# Mutations in a minibinder against a Cylindrospermum stagnale ASCH domain-containing protein

Target sequence: MTINLAKKKQIPDPLISGIKTVTRRNWSLKTYQIITSAYDKGKKQHQAWTNCTFVPGAIQMGTITLTHRPYLEQLEDMPEEDVYHEGNLWESKIEFIQMLNFPLDEELCVVRFNFNQNILDNN

Starting binder: QERLYLVFKIDAPLEDAREVARELRENPHNKDSQPYIFDAETGELVDRVEEEDGTFILEIRVRLN

Structure prediction before any mutation:
């Protein structure tokens, strides 16, 4: 569980609750091409972890399954409903855009996914 | 205090993985997308520019904000 905005607002982690199903990143064209090429070859599953995978004590919390081919989208064209799908930590698209602090015509890489949490044993 | 990270793992030639890693590290807007490169056979973290033969895995660790 992260100590991000969700913890500061005393609400469940949006990834764990299943609310967060999209992330936006200002990746280079090369990074975008490598990820989409892998997707096109069938690499649609990735992972969620508590830390870097090589750190002692790190735990894989689950899998991330991409539901769409990653795509480029100008920030201005972000659908209003994506404020919810980004984690429901903002009251409006304007507030979310202000947090990202990019120009409105900035093309961002949009990655849509579902998180499947591993069953955790509390023994 | 734990954080959750998305970890994208992609097979890539070393040259491509290093180019991506450089670009992520050089762009301050991408500080939350941290790259790591592993030798796929040994599992060892590749931290140097030397000894570039073999198969490699690029991990992009994304911190959710």
């Amino acid at each position: 569980m992260t100590i991000n905005l969700a913890k500061k607002k005393q609400i469940p982690d949006p990834l764990i609750s299943g609310i967060k199903t999209v992330t936006r990143r200002n990746w280079s064209l090369k990074t975008y091409q490598i990820i989409t090429s892998a997707y096109d070859k069938g690499k649609k599953q990735h992972q969620a972890w508590t830390n870097c995978t090589f750190v002692p004590g790190a735990i894989q919390m689950g899998t991330i399954t991409l539901t769409h081919r990653p795509y480029l989208e100008q920030l201005e064209d972000m659908p209003e409903e994506d404020v919810y799908h980004e984690g429901n930590l903002w009251e409006s698209k304007i507030e979310f855009i202000q947090m990202l602090n990019f120009p409105l015509d900035e093309e961002l890489c949009v990655v849509r996914f579902n998180f499947n949490q591993n069953i955790l044993d509390n023994n | 205090q734990e954080r959750l990270y998305l970890v994208f793992k992609i097979d890539a030639p070393l040259e491509d993985a290093r180019e991506v890693a450089r670009e992520l590290r050089e762009n301050p807007h991408n500080k939350d997308s941290q790259p790591y490169i592993f030798d796929a056979e040994t599992g060892e973290l590749v931290d140097r520019v030397e000894e570039e033969d073999g198969t490699f895995i690029l991990e992009i660790r994304v911190r959710l904000n």

The binder's first strand paired with target Q47 and W49, its helix lay against target K30 and I34, and a loop reached target N26. All structures and effects reported here were computed, not measured. Each variant was built on the incumbent, the best design to that point.

## E to K at position 2, V to F at 7, F to H at 8, V to I at 62

Binder E2 grazed target T50, V7 paired with Q47, F8 contacted H46, L66 and V111, and V62 had no stable partner. These mutations likely made a much looser binder. Binder F7 lost the Q47 backbone bond and H8 left L66 and V111, suggesting disrupted strand pairing and hydrophobic packing.

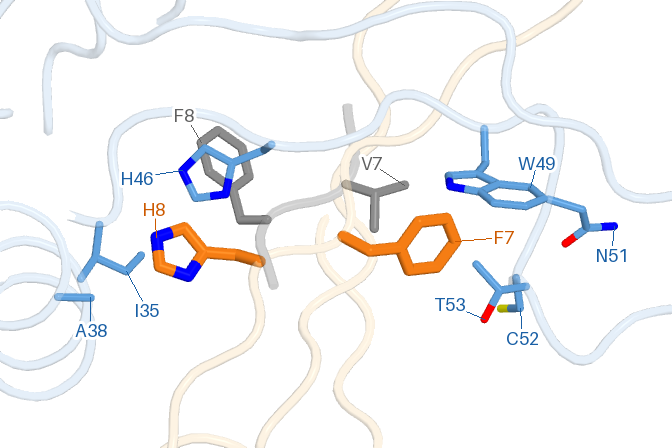
V to F at 7 and F to H at 8 near target H46 and W49, with old side chains gray, new ones orange and target residues blue. Dashes in these pictures mark polar contacts in a single prediction; the discussion ignores those that don't recur across predictions.

## N to E at position 30

Binder N30 hydrogen-bonded to the target N26 backbone. The variant was predicted to bind better and became the incumbent. Binder E30 kept that bond, contacted W27 and formed a salt bridge with R25, so charge pairing probably helped.

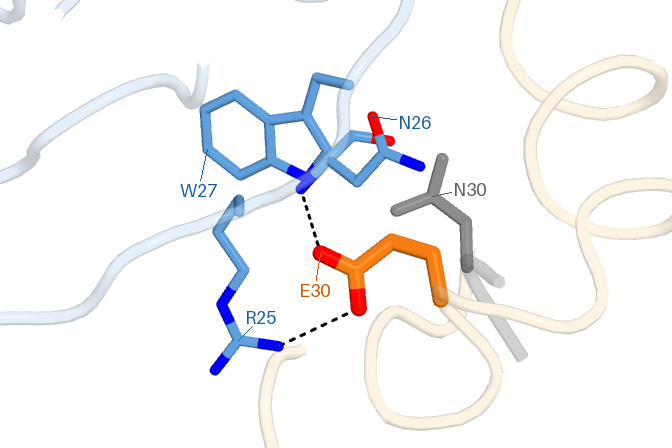
N to E at 30 with target R25, N26 and W27.

## K to Y at position 9, D to S at 16, Y to M at 36

Binder K9 hydrogen-bonded to target Q47, D16 formed a salt bridge with K30, and Y36 rested on C52 and F54. With these mutations, modelled association deteriorated. The hydrogen bond, salt bridge and aromatic packing all disappeared, and any could account for the decline.

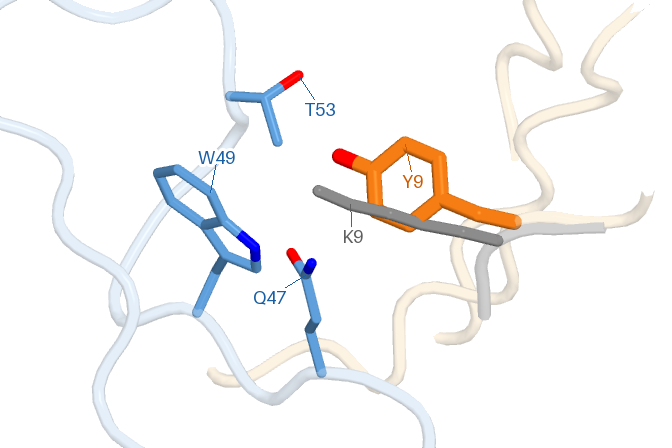
K to Y at 9 near target Q47 and W49.

## L to I at position 4

Binder L4 contacted target L15, I16, M61 and F115, with a backbone bond to D13. The variant was expected to bind as tightly as the incumbent and was not kept. Isoleucine retained L15, I16 and M61, apparently enough of this hydrophobic patch.

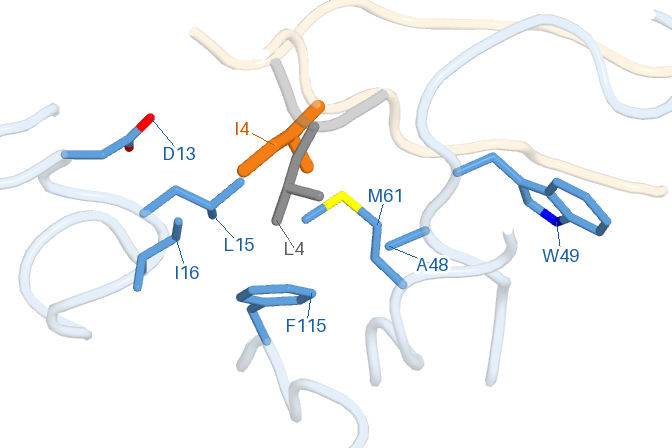
L to I at 4 near target L15, I16 and M61.

## N to V at position 27

Binder N27 hydrogen-bonded to the target N26 backbone. The predicted hold became far looser. Valine, whose side chain cannot hydrogen-bond, found no stable partner and the binder shifted, suggesting that asparagine anchored this loop.

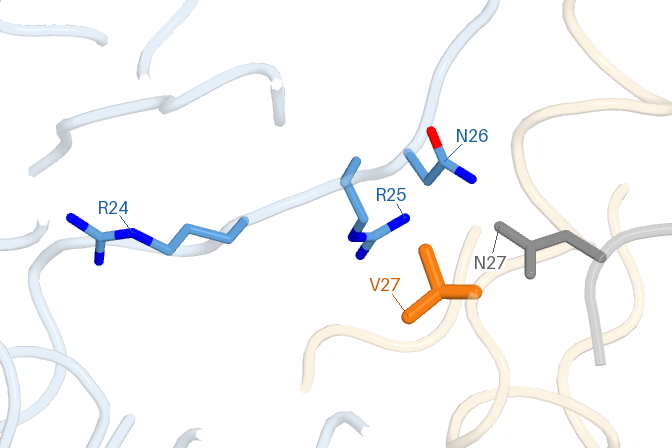
N to V at 27 near target R25 and N26, with the old binder laid onto the new pose.

## L to A at position 4, F to L at 8, K to F at 9

Binder L4 occupied the target's L15 patch, F8 contacted H46, L66 and V111, and K9 bonded to Q47. The mutations likely loosened binding. The binder moved, A4 only skimmed the patch, L8 kept just H46, and F9 traded the Q47 bond for a backbone bond to H46. Reduced hydrophobic burial may have contributed.

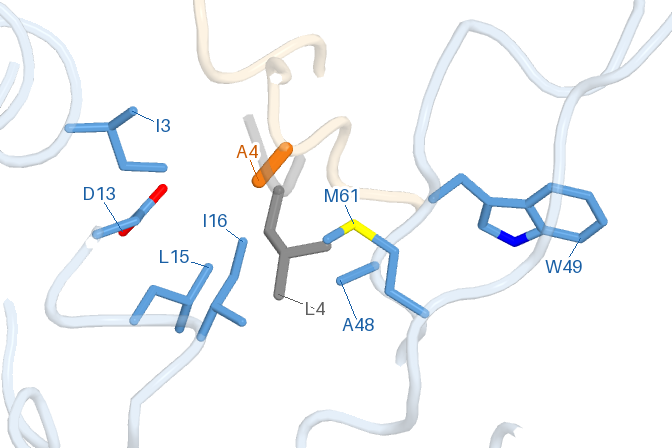
L to A at 4 near target L15, I16 and M61.

## L to M at position 4, Y to Q at 5, F to Q at 56

Binder L4 contacted target L15 and I16, Y5 covered T50 and N51, and F56 lay against R25 and W27. The variant was predicted to bind much worse. Binder M4 still filled its patch, but Q5 lost T50 and Q56 kept only a hydrogen bond to R25. Removing two aromatic rings was a plausible cause.

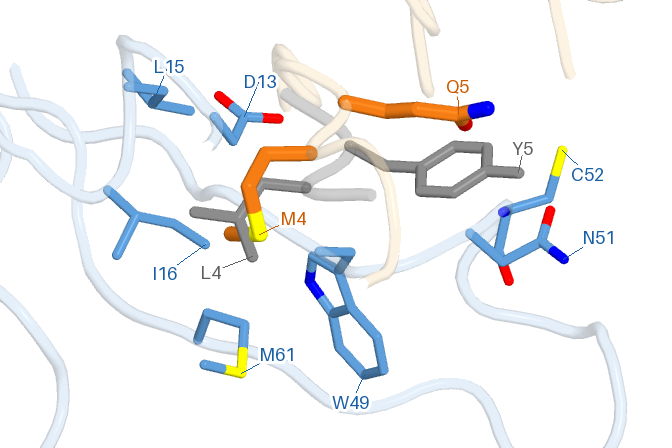
L to M at 4 and Y to Q at 5 near target L15, W49 and N51.

## L to I at position 4, I to V at 10, R to Y at 61

Binder L4 sat in the target's L15 patch, I10 touched I34, I35 and A38, and R61 had no lasting contact. Computed association improved, and all three mutations were carried forward. Binder Y61 met C52 and hydrogen-bonded to T53, including its backbone, while I4 and V10 shed contacts. Tyrosine was the likeliest contributor, though not tested alone.

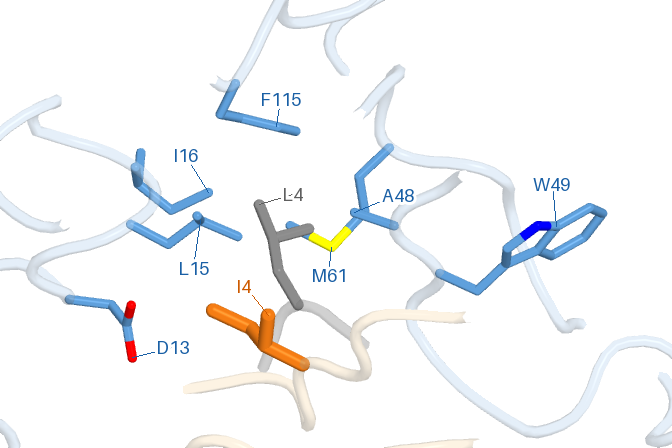
L to I at 4 near target D13, I16 and M61.

## L to I at position 6, F to Q at 8, Y to K at 61

Binder L6 contacted target L15, I64 and F113, F8 touched W27, H46 and V111, and Y61 bonded to T53. The variant was expected to bind less tightly. Binder I6 kept I64, Q8 retained only H46, and K61 switched from T53 to N51. A polar group in a hydrophobic site and the missing T53 bonds probably both mattered.

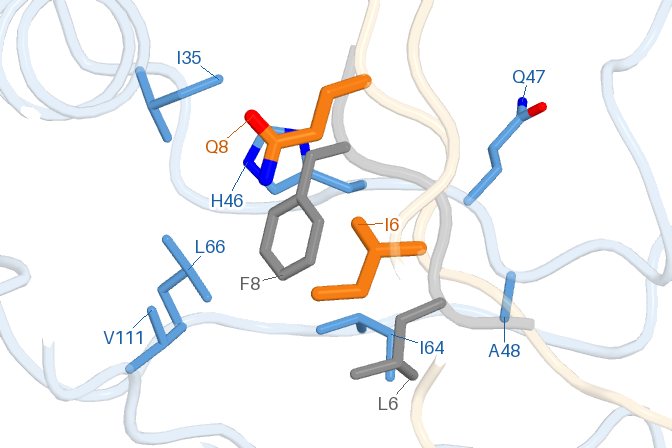
L to I at 6 and F to Q at 8 near target H46, I64 and V111.

## L to I at position 6, D to S at 32, L to A at 64

Binder L6 contacted target L15, I64 and F113, D32 brushed M1, and L64 touched L15 and K20. The predicted hold was neither tighter nor looser, and the incumbent stayed. Binder I6 preserved I64 and F113, perhaps sufficient packing, while S32 and A64 made only glancing contacts.

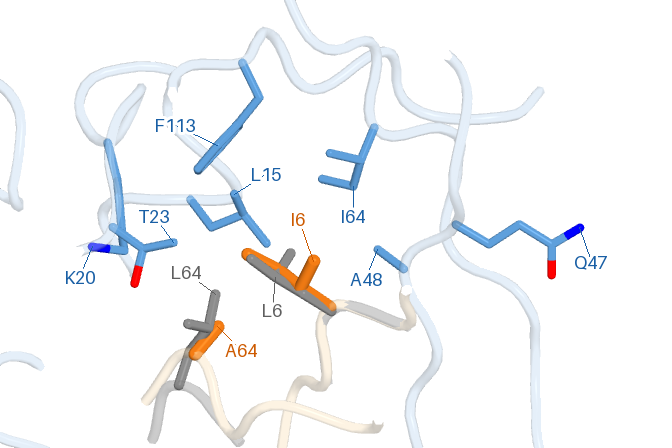
L to I at 6 and L to A at 64 near target L15, I64 and F113.

## D to H at position 16, E to L at 30, N to Y at 65

Binder D16 and E30 formed salt bridges with target K30 and R25, respectively, and N65 touched N4. The mutations likely made a far looser binder. Both bridges vanished, which apparently outweighed binder Y65's new contacts with L5, W90, F96 and M99.

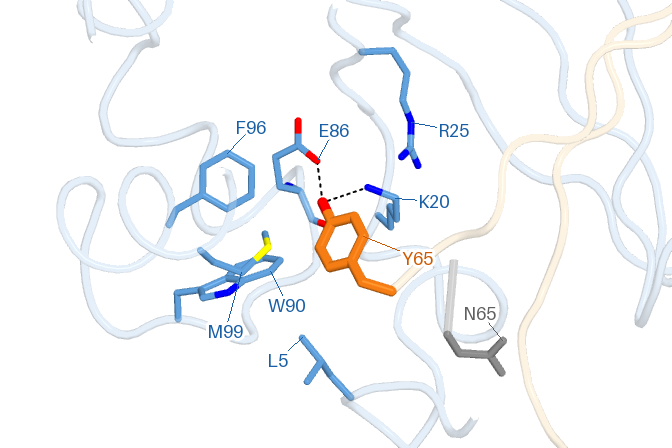
N to Y at 65 near target L5, W90, F96 and M99.

## Q to N at position 1, Y to I at 5, K to M at 9, R to W at 63

Binder Q1 grazed target N4 and D13, Y5 covered T50 and N51, K9 bonded to H46 and Q47, and R63 lacked a stable partner. The variant was predicted to bind worse. Binder W63 reached C52, but I5 lost T50 and M9 lost the Q47 bond. Backbone bonds at 5 and 9 survived, suggesting that the side chains mattered too.

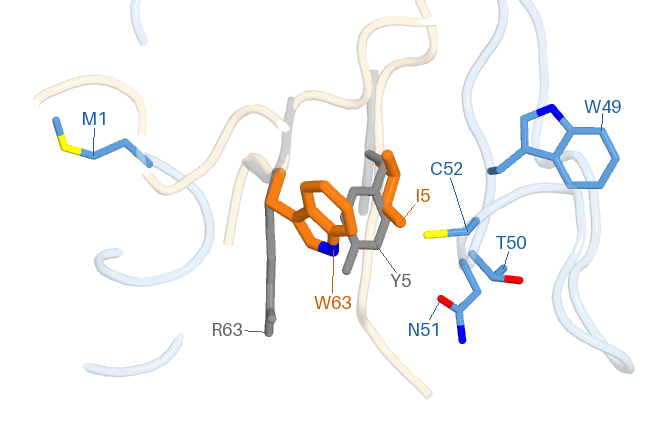
Y to I at 5 and R to W at 63 near target T50, N51 and C52.

## E to R at position 2, F to L at 8, E to D at 23, S to T at 33

Binder E2 brushed target T50, F8 contacted W27, H46 and V111, E23 bonded to S28, and S33 bonded to R25. Modelled association improved, giving a new incumbent. Binder L8 lay against I35 and H46, D23 kept the S28 bond and added packing there, and R2 and T33 touched the target only lightly. These contacts did not clearly explain the gain.

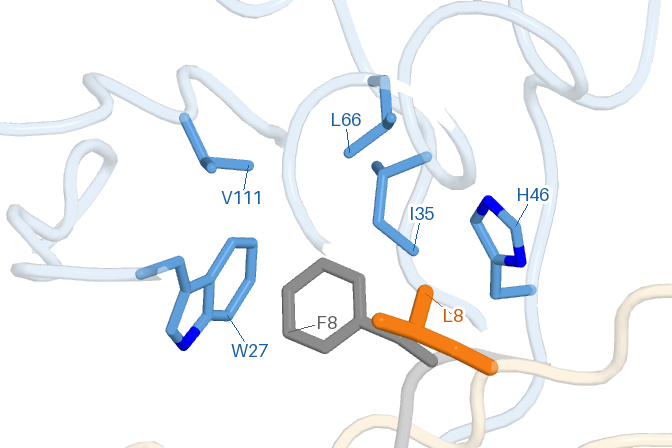
F to L at 8 near target I35 and H46.

## E to Y at position 30, D to G at 32, Y to R at 61, N to I at 65

Binder E30 paired with target R25, D32 touched M1, Y61 bonded to T53, and N65 now bonded to T2, I3 and D13. The variant was expected to bind far less tightly. All those interactions were lost, and new bonds from binder Y30 to N26 and W27 and from R61 to N51 apparently could not compensate.

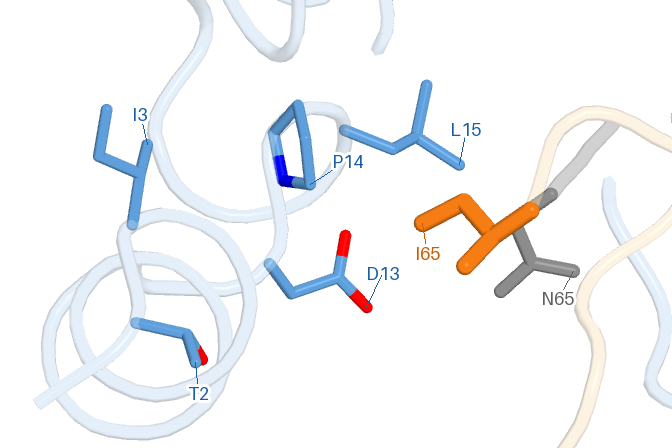
N to I at 65 near target T2, I3 and D13.

## Y to F at position 61, R to Y at 63, L to F at 64

Binder Y61 bonded to target T53, R63 contacted M1 and R25, and L64 touched L15 and I64. The predicted hold loosened. Binder Y63 lost M1, F64 packed more widely, and F61 still touched T53 but without hydrogen bonds. The missing hydroxyl was a plausible cause, though not isolated.

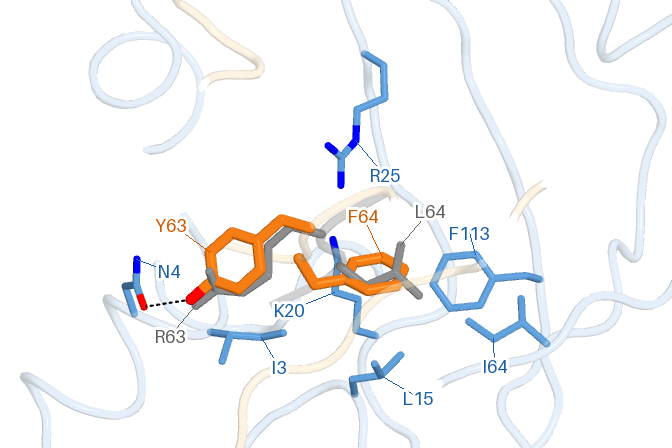
L to F at 64 and R to Y at 63 near target L15, R25 and I64.

## L to F at position 8, E to K at 19, R to K at 63

Binder L8 contacted target I35 and H46, E19 touched K30, and R63 contacted M1 and R25. Binding was likely neither tighter nor looser, and the incumbent remained. Binder F8 added W27, K19 still touched K30, and K63 kept the backbone bond to R25. Position 8 seemed to accept either hydrophobic residue.

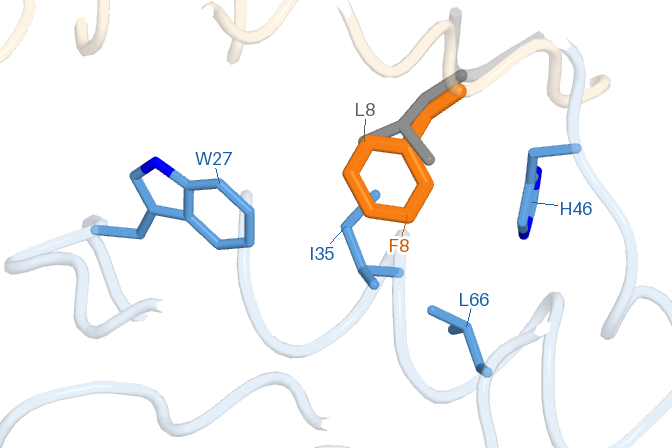
L to F at 8 near target W27, I35 and H46.

## R to W at position 2, V to L at 10, V to A at 62

Binder R2 skimmed target T50, I59 and M61, V10 touched I34, and V62 touched W27. The variant was predicted to bind about as well and was not kept. Binder W2 settled onto T50, I59 and M61, L10 retained I34, and A62 largely withdrew from W27, so gains and losses may have cancelled.

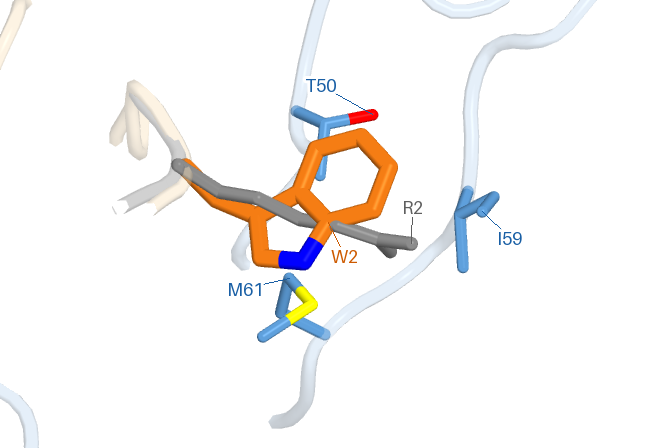
R to W at 2 with target T50, I59 and M61.

## F to L at position 38

Binder F38 rested on target F54. Computed association held, leaving the incumbent in place. Leucine made no stable contact, suggesting that this ring contributed little.

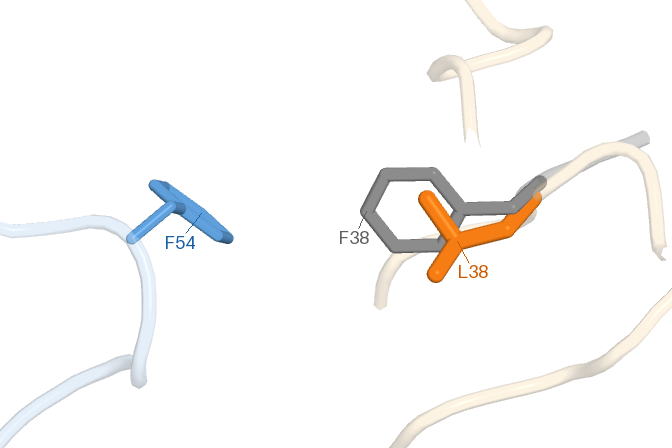
F to L at 38 near target F54.

## V to Y at position 20

Binder V20 lay against target K30, T31 and I34. The variant was expected to bind much less tightly and was dropped. Tyrosine hydrogen-bonded to T31, but target K30 exchanged its salt bridge with binder D16 for one with D23. The bulky ring probably disturbed how the helix sat.

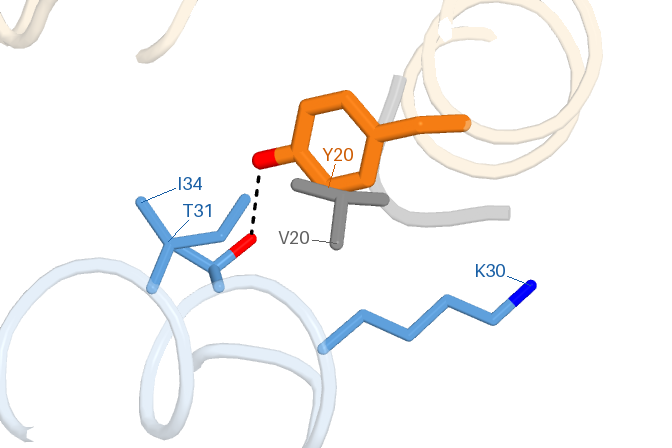
V to Y at 20 with target K30, T31 and I34.

## The final design

The best design combined binder R2, I4, L8, V10, D23, E30, T33 and Y61. It was predicted to bind far better than the start, with a confidently modelled interface.

Final binder: QRRIYLVLKVDAPLEDAREVARDLRENPHEKDTQPYIFDAETGELVDRVEEEDGTFILEIYVRLN

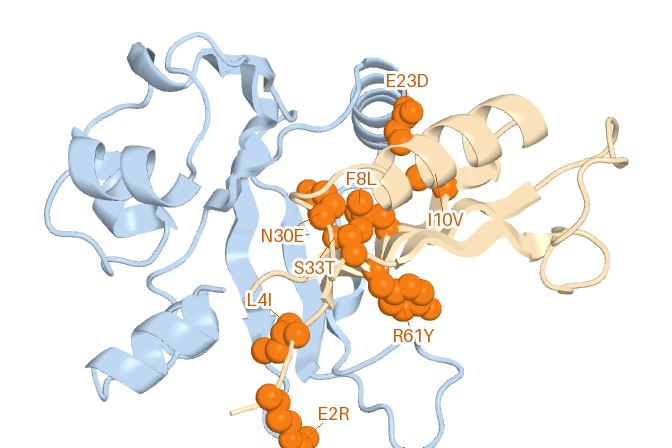
The final complex, with the target pale blue, the binder pale orange and side chains that differ from the start as orange spheres.

## What the predictions favored

The predictions favored a binder strand paired with target Q47 and W49, carrying leucine or isoleucine at 4 and 6, tyrosine at 5, valine at 7, leucine or phenylalanine at 8, and lysine at 9. Around it they favored acidic residues at 16 and 30, facing target K30 and R25, and hydrogen-bonding side chains: asparagine at 27 for target N26, tyrosine at 61 for T53, and asparagine at 65 for the target's N-terminal region. Binder positions 2, 10, 19 and 38 appeared more tolerant.

The clearest mutations to avoid, each tested alone, were valine at 27 and tyrosine at 20. Evidence from combined mutations also argued against polar residues at 8, loss of either salt bridge, and hydrophobic packing gained at the expense of these hydrogen bonds.